The target is a PucR family transcriptional regulator from Limosilactobacillus reuteri.

Target sequence: MLKRKDGKELIDTICEFIKCNMSVNQTAHNLFVHRNTLNNRLLRIKKLFELDPKNTEDLFQLFIGYISFYYRQTL

Starting nanobody, numbered sequentially along the chain: QVQLQESGGGLVQAGGSLTLSCAVSGLTSSILAVGWFRQAPGKEREFVAAIIIEIGDTYYTDSVKGRFTISRDNAKNTVFLQMNSLKPEDTAVYYCAALLRKNVFRNSRNKRNLYWGQGTQVTVSS

Predicted complex (target, then binder):
């Protein structure tokens, strides 16, 4: 799952969303997508992981989980 | 159980600096990351910065990047937030939080993965 093209897209979305303080407009701008596309990605993340990226605690857990898992794969 | 205690908050003039500390005890070998969050009156708690304890990698929200620095001591029992060039909009209660190494995706509703301190007030006067 995390190795699919969709997985990289979702990782990039999570990372940018937390850096932008959960701003949909700024995140969509920085990712070069429309805000509807970003909202669909956030909904897909929520459904896949049962963690809501629009909730600060859940987003932090998603962010750290992805970074730690991703780096373990490259070691 | 993981316990976190923040310290170092206070009143400071705009442009000033403060260093916050987060003392972490219990289950410290199980901690994957420590993060700083803040909550201003009438706003939701927001992410500020994080450090991955074992490798030392750091991450920041865009609004504090270049002004704030998260770090850890050699024993990895204390995490610091150096805050420089403080602005009135940085006024908030600052919380540290520890995320444990557990499989973060297997039990999405298990709040025991994330533990919070009590918070320390930072007030930046104009």
């Amino acid at each position: 799952m995390l190795k699919r093209k969709d997985g990289k897209e979702l990782i990039d979305t999570i990372c940018e969303f937390i850096k932008c303080n959960m701003s949909v407009n700024q995140t969509a701008h920085n990712l070069f997508v429309h805000r509807n596309t970003l909202n669909n990605r956030l909904l897909r993340i929520k459904k896949l992981f049962e963690l809501d990226p629009k909730n600060t605690e859940d987003l932090f857990q998603l962010f750290i989980g992805y970074i730690s898992f991703y780096y373990r794969q490259t070691l | 159980q993981v316990q976190l205690q923040e310290s170092g908050g206070g009143l400071v003039q705009a442009g000033g600096s403060l260093t916050l500390s987060c003392a972490v005890s219990g289950l410290t070998s199980s901690i994957l990351a420590v993060g700083w969050f803040r909550q201003a009156p009438g706003k939701e708690r927001e992410f500020v910065a994080a450090i991955i304890i074992e490798i030392g990698d750091t991450y920041y929200t865009d609004s504090v990047k270049g002004r704030f620095t998260i770090s850890r001591d050699n024993a990895k029992n204390t995490v610091f937030l150096q805050m420089n060039s403080l602005k009135p909009e940085d006024t908030a209660v600052y919380y540290c939080a520890a995320l444990l190494r557990k499989n973060v995706f297997r039990n999405s509703r298990n709040k025991r993965n994330l533990y919070w301190g009590q918070g320390t007030q930072v007030t930046v006067s104009s």

All structures and binding outcomes here are computed predictions, not measurements.

## Design 1: Y59G/L114A

In the starting nanobody, the initial baseline, CDR2 residue Y59 rests on the target's F63 and I67, and CDR3 residue L114 on the target's E57 and F60. The Y59G/L114A mutant looks like a large step backward in predicted binding. The model cannot place it reliably. Both swaps strip away nonpolar surface, and either or both could be responsible.

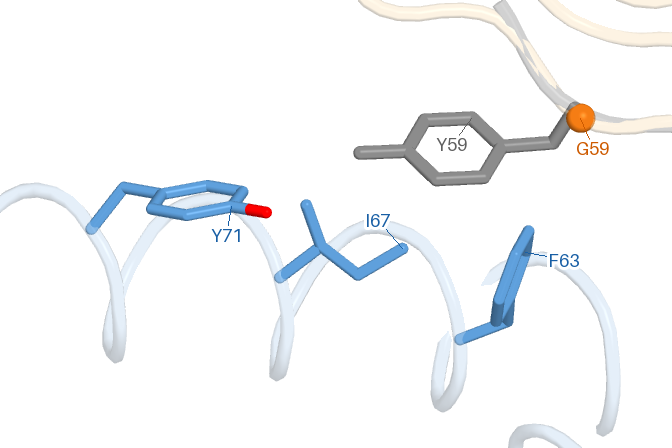
Y59G laid onto the earlier pose near target F63, I67 and Y71, with the old side chain gray, the new one orange and target residues blue. These views use one predicted model apiece and draw its polar contacts as dashes; some don't hold up in repeat predictions, and the text doesn't count them.

## Design 2: L114F

Here only the binder's L114, the leucine against target E57 and F60, changes. L114F disfavors predicted binding. The phenylalanine touches the same residues, so the contacts do not explain the loss, though a rigid ring may fit less snugly than a branched chain.

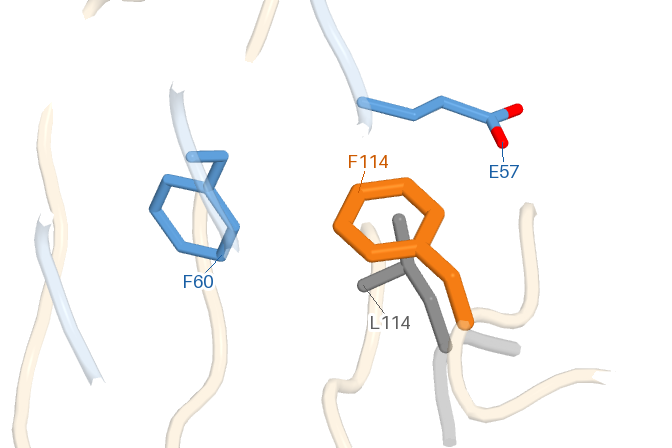
L114F with target E57 and F60.

## Design 3: F105Y/L114N

CDR3 residue F105 lies against the target's G65 and Y66, while the binder's L114 covers target E57 and F60. Under F105Y/L114N, predicted binding is far worse, and no dependable complex emerges. Both swaps put polar groups at nonpolar contacts, where shedding water may be costly, but their effects cannot be separated.

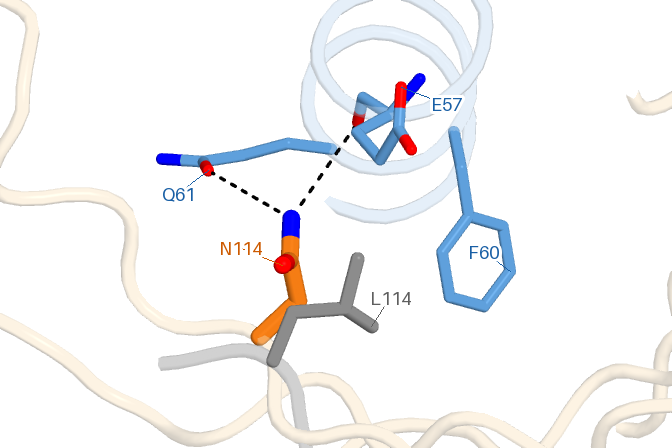
L114N with target E57, F60 and Q61.

## Design 4: L32I/D57N

L32, in CDR1, touches the target's I64 and S68, and D57, in CDR2, only grazes the target's Y71. The L32I/D57N variant is predicted to underperform the baseline. The isoleucine keeps target I64 but loses S68, and the asparagine remains marginal. Branching nearer the backbone may cost reach, although the lost charge could also matter.

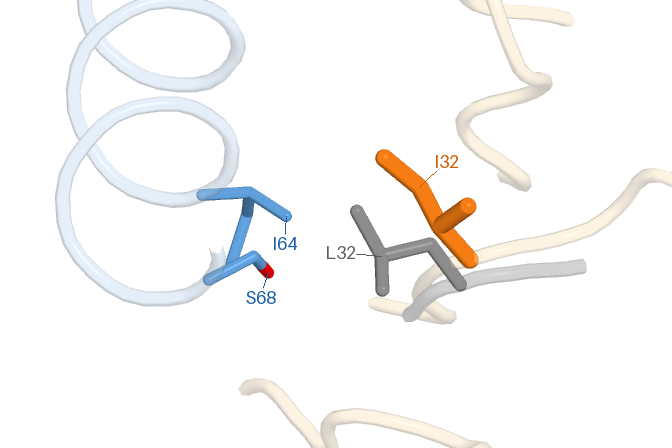
L32I with target I64 and S68.

## Design 5: A50M/K111H

The small CDR2 residue A50 sits against the target's F60, whereas K111, in CDR3, has no lasting contact. The A50M/K111H mutant looks like a major setback in the prediction, and its placement is uncertain. Methionine plausibly crowds the target's ring, but the histidine cannot be ruled out.

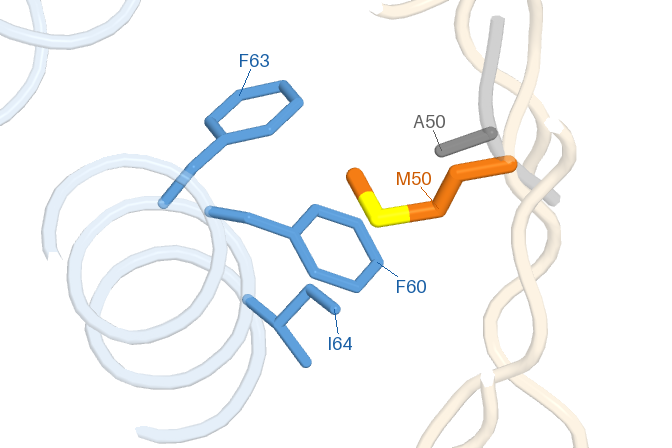
A50M with target F60, F63 and I64.

## Design 6: A50Y/V104S

The binder's A50, beside target F60, changes along with CDR3 residue V104, whose backbone hydrogen-bonds to target Q61. A50Y/V104S strongly disfavors predicted binding, leaving no trustworthy pose. Serine could in principle keep a backbone bond, so suspicion falls on the bulky tyrosine. That would agree with A50M, though neither enlargement is tested alone.

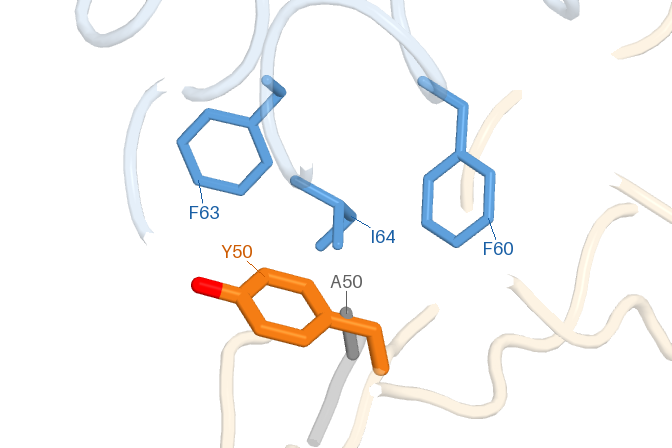
A50Y with target F60, F63 and I64.

## Design 7: S108F/L114F

CDR3 residue S108 has no stable partner on the target, and the binder's L114 meets target E57 and F60. Under S108F/L114F, computed binding is worse. The binder's F108 finds no partner either, and F114 keeps the leucine's neighbors. Since L114F alone is also unfavorable, it may account for the decline.

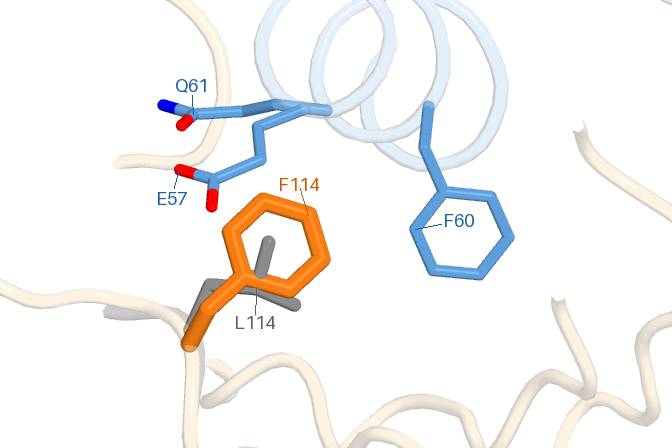
L114F with target E57, F60 and Q61.

## Design 8: L99V

L99, near the start of CDR3, leans on the target's Q61 and I64. The L99V variant falls short of the baseline in predicted binding. Valine keeps target I64 but trades Q61 for F60. Because the side chain stays nonpolar, the result suggests that leucine's length and shape matter here.

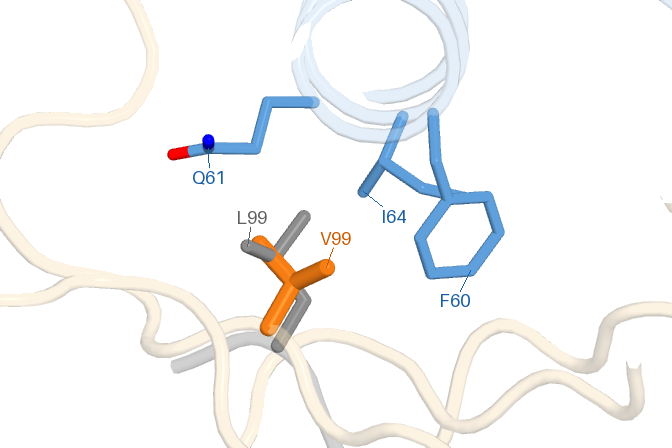
L99V with target F60, Q61 and I64.

## Design 9: G35I

G35, in CDR1, has no side chain and just brushes the target's F60. The G35I mutant looks like a large step backward, with no reliable complex predicted. A light contact need not mean spare room: the glycine may leave the very space that the target's ring occupies.

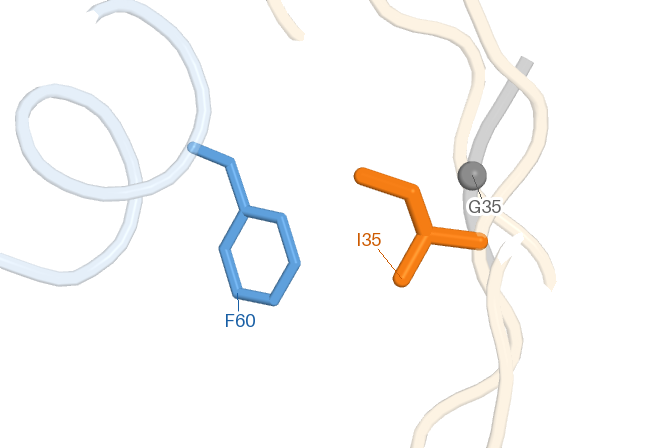
G35I with target F60.

## Design 10: G35F

The same binder glycine, at the edge of target F60, now becomes aromatic. G35F heavily disfavors predicted binding, and the model again settles on no convincing arrangement. Branched and aromatic replacements fare alike, which points to excess bulk, either clashing with the target or disturbing the nanobody's own packing.

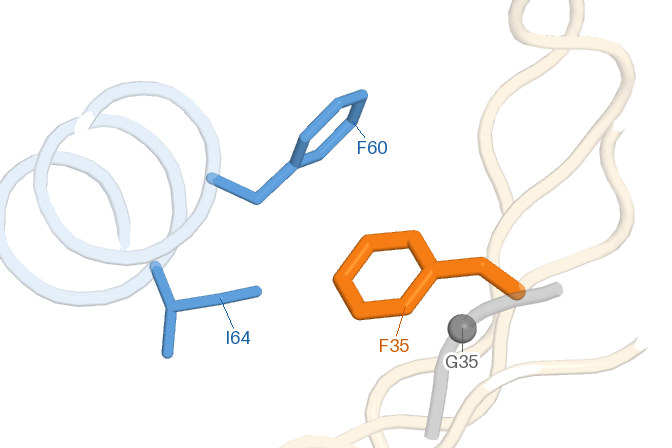
G35F with target F60 and I64.

## Design 11: D57H/Y59M

In CDR2, D57 skims the target's Y71, and Y59 lies across the target's F63 and I67. Under D57H/Y59M, predicted binding is much worse. The histidine now packs against target Y71, while the methionine keeps F63 but exchanges I67 for K19. Losing the broad tyrosine ring may outweigh the new contacts, although neither swap is isolated.

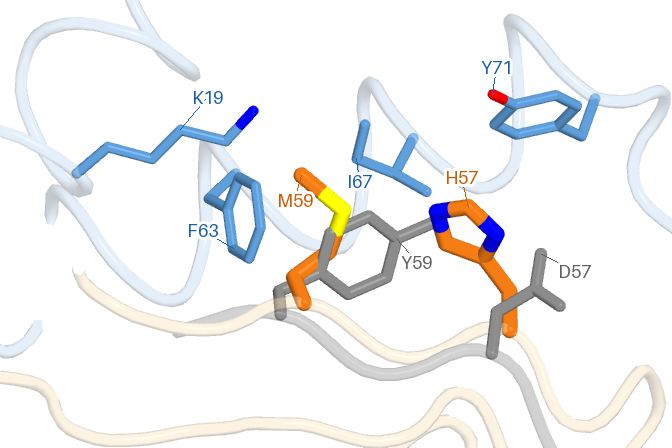
Y59M and D57H with target K19, F63, I67 and Y71.

## Design 12: Y59P/L99H

The binder's Y59 covers target F63 and I67, and its L99 meets target Q61 and I64. The Y59P/L99H variant is predicted to trail the baseline badly and cannot be placed with confidence. Proline removes the aromatic ring and constrains the backbone, while histidine brings polarity beside the target's I64. Either could upset the fit.

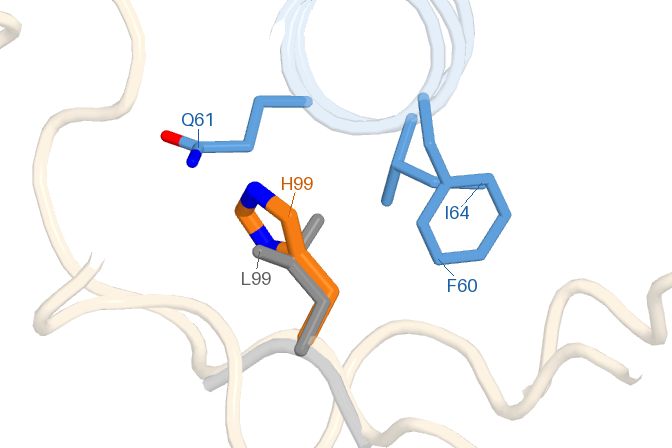
L99H with target F60, Q61 and I64.

## Design 13: Y59G/L99I

The same binder positions change, Y59 over target F63 and I67, and L99 against target Q61 and I64. The Y59G/L99I mutant looks like a severe loss in the model, with no credible pose. Both designs containing Y59G behave this way, which implicates the missing ring. Still, isoleucine branches near the backbone, as the unfavorable L99V does, and may contribute.

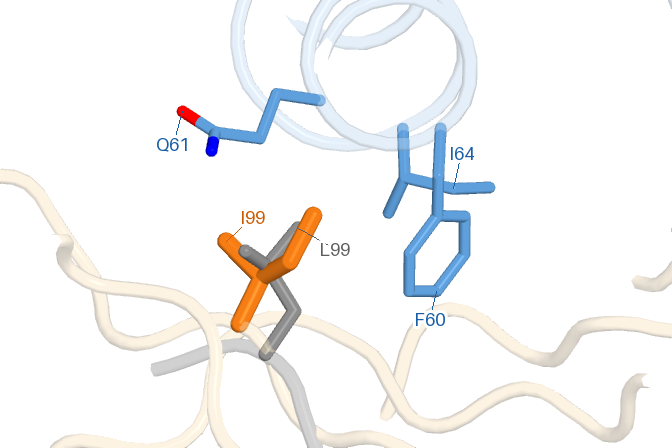
L99I with target F60, Q61 and I64.

## Design 14: N107R

N107, in CDR3, makes no persistent contact with the target. N107R favors predicted binding and becomes the new baseline. The arginine hydrogen-bonds to the backbone of target E50, and the framework residue F47 gains a backbone hydrogen bond to target N21. A long, positive side chain probably suits this acidic target loop, which the asparagine does not engage.

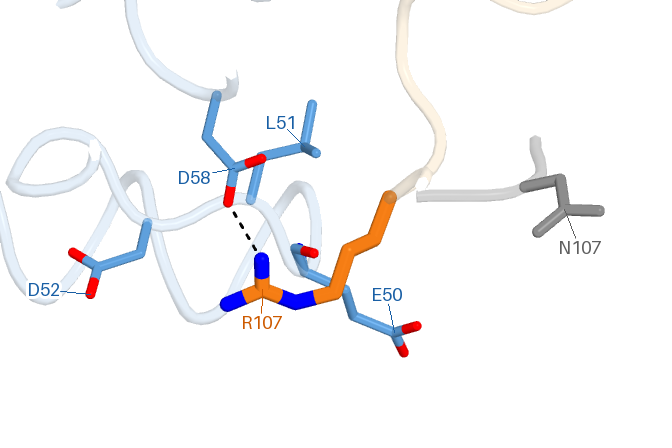
N107R, with the old binder laid onto the new pose, near target E50, L51, D52 and D58.

## Design 15: Y59P/R107A

The binder's Y59 rests on target F63 and I67, and its new R107 bonds to the backbone of target E50. Under Y59P/R107A, predicted binding is worse. Proline keeps only target F63, and alanine merely grazes L51. Elsewhere, binder I52 reaches target I67 and binder E54 forms a salt bridge with target R72, apparently without making up the losses. Y59P is compatible with a pose here, hinting that L99H contributes to the collapse in design 12.

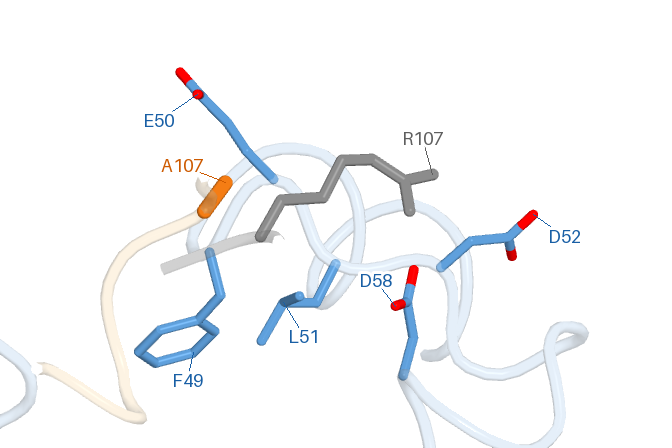
R107A with target F49, E50, L51, D52 and D58.

## Design 16: I55R

In the N107R baseline, CDR2 residue I55 lies against the target's Y71. The I55R variant roughly parallels the baseline in predicted binding and is not kept. The arginine makes no lasting contact, so the isoleucine's packing seems dispensable, and added positive charge brings no evident benefit here.

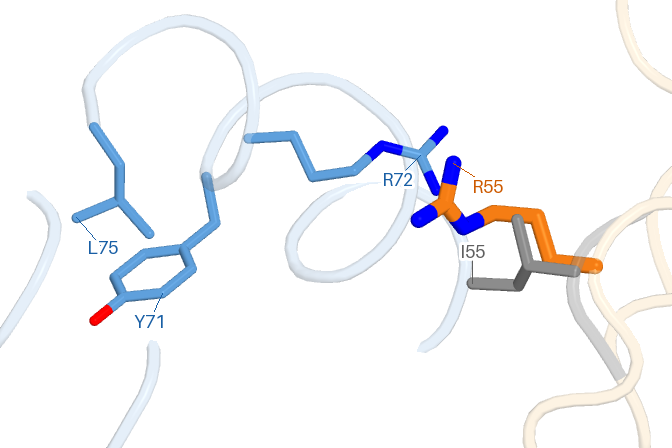
I55R with target Y71, R72 and L75.

## Design 17: R106K

R106, in CDR3, lightly touches the target's L51 and Q61. The R106K mutant looks like a wash in the prediction, and the baseline stays. Lysine has no steady partner, and binder I55 loses its contact with target Y71. Keeping the charge may be enough, or this side chain may simply matter little.

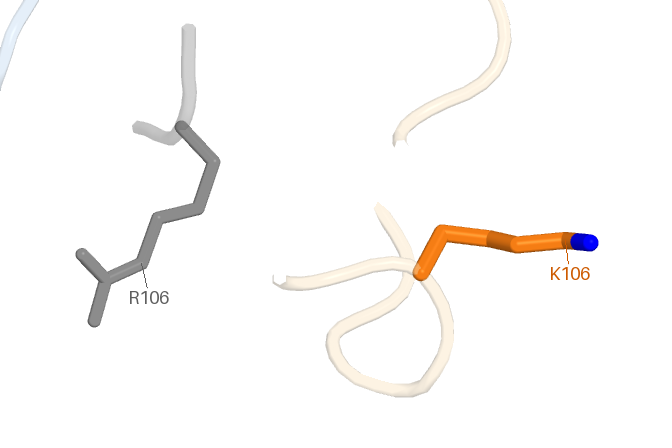
R106K, with the old binder laid onto the new pose and no target residue close enough to draw.

## Design 18: S108R/R112S

Neither S108 nor R112, both in CDR3, has a stable contact with the target. S108R/R112S favors predicted binding and joins N107R in the baseline. The binder's R108 forms a salt bridge with target D58, packs against N55 and D58, and makes a backbone-to-backbone hydrogen bond with E50. Its S112 hydrogen-bonds to target E57.

Contacts also shift elsewhere. Binder I52 gains target I67, binder V104 loses target G65, and binder S63 hydrogen-bonds to target N21. Binder T61 now packs on N21, giving up its hydrogen bonds to that residue and to target K19. The net charge is unchanged, so better placement of charge is a likely explanation, though neither swap can take sole credit.

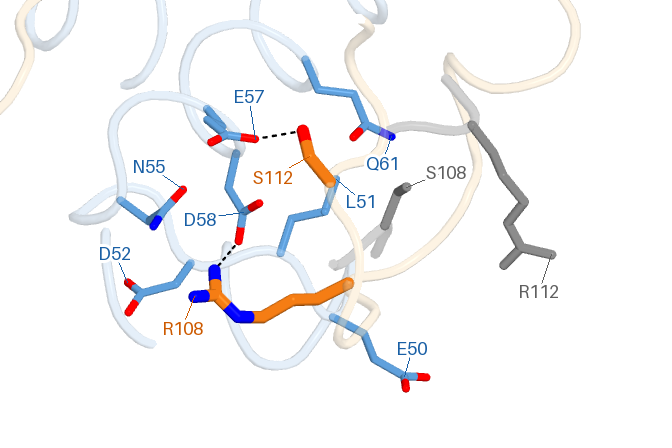
S108R and R112S with target E50, L51, D52, N55, E57, D58 and Q61.

## Design 19: R108Y

The binder's R108 engages the target's E50, N55 and D58. Under R108Y, predicted binding is worse, so the arginine stays. Tyrosine only brushes target E50, and neighboring binder residues let go too: V104 of target I64, R106 of Q61, and R107 of its salt bridge with E50. New contacts from binder Y59 to target Y71 and binder F105 to target M1 do not compensate. The arginine probably helps anchor this whole stretch of CDR3.

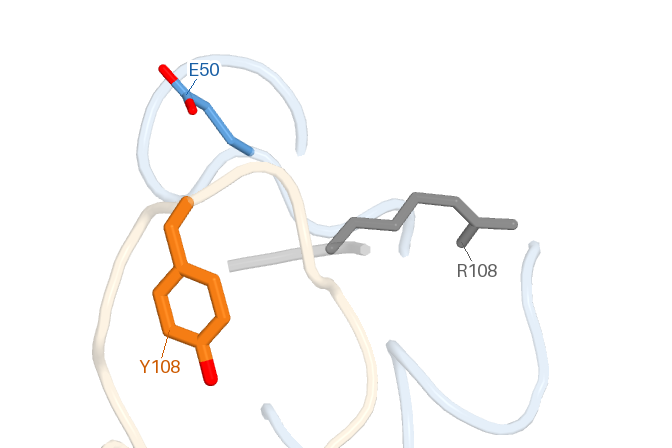
R108Y, with the old binder laid onto the new pose, near target E50.

## What the target asks of a binder

The best design overall is N107R/S108R/R112S, which has a confidently modelled interface and far better predicted binding than the starting nanobody.

Final sequence: QVQLQESGGGLVQAGGSLTLSCAVSGLTSSILAVGWFRQAPGKEREFVAAIIIEIGDTYYTDSVKGRFTISRDNAKNTVFLQMNSLKPEDTAVYYCAALLRKNVFRRRRNKSNLYWGQGTQVTVSS

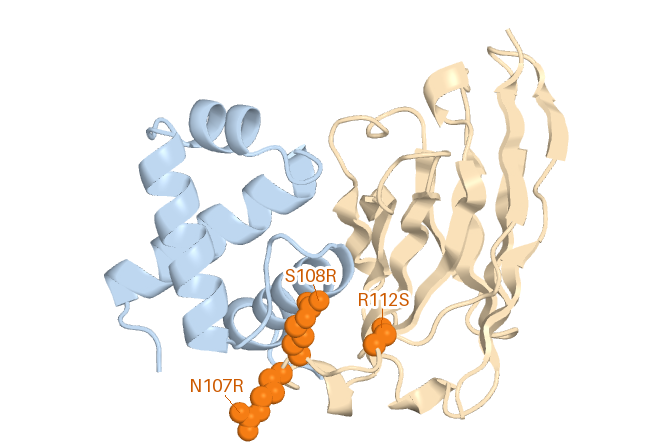
The whole final complex, with the target pale blue, the binder pale orange and the side chains that differ from the start as orange spheres.

The predictions favor a close nonpolar fit over the target's F60, F63, I64 and I67. Binder F37, F47, A50 and L114 surround target F60. Binder G35 does best left as glycine, and A50 probably needs to stay small. Leucine is preferred at binder positions 99 and 114 and, less certainly, at 32. The tyrosine at binder position 59 appears worth keeping over target F63 and I67, although it is never changed alone.

Beside this patch, the predictions favor CDR3 arginines that can reach acidic partners: binder R107 for target E50 and binder R108 for target D58. The small, polar binder S112 meets target E57, and the backbone of binder residues 103, 104 and 106 hydrogen-bonds to target Q61. Binder positions 55 and 106 tolerate the side chains tried, without gain.

The changes to avoid are added bulk near target F60, shrinking or reshaping the leucines that already fit, and aromatic rings at binder position 108, where a positive charge is predicted to serve better.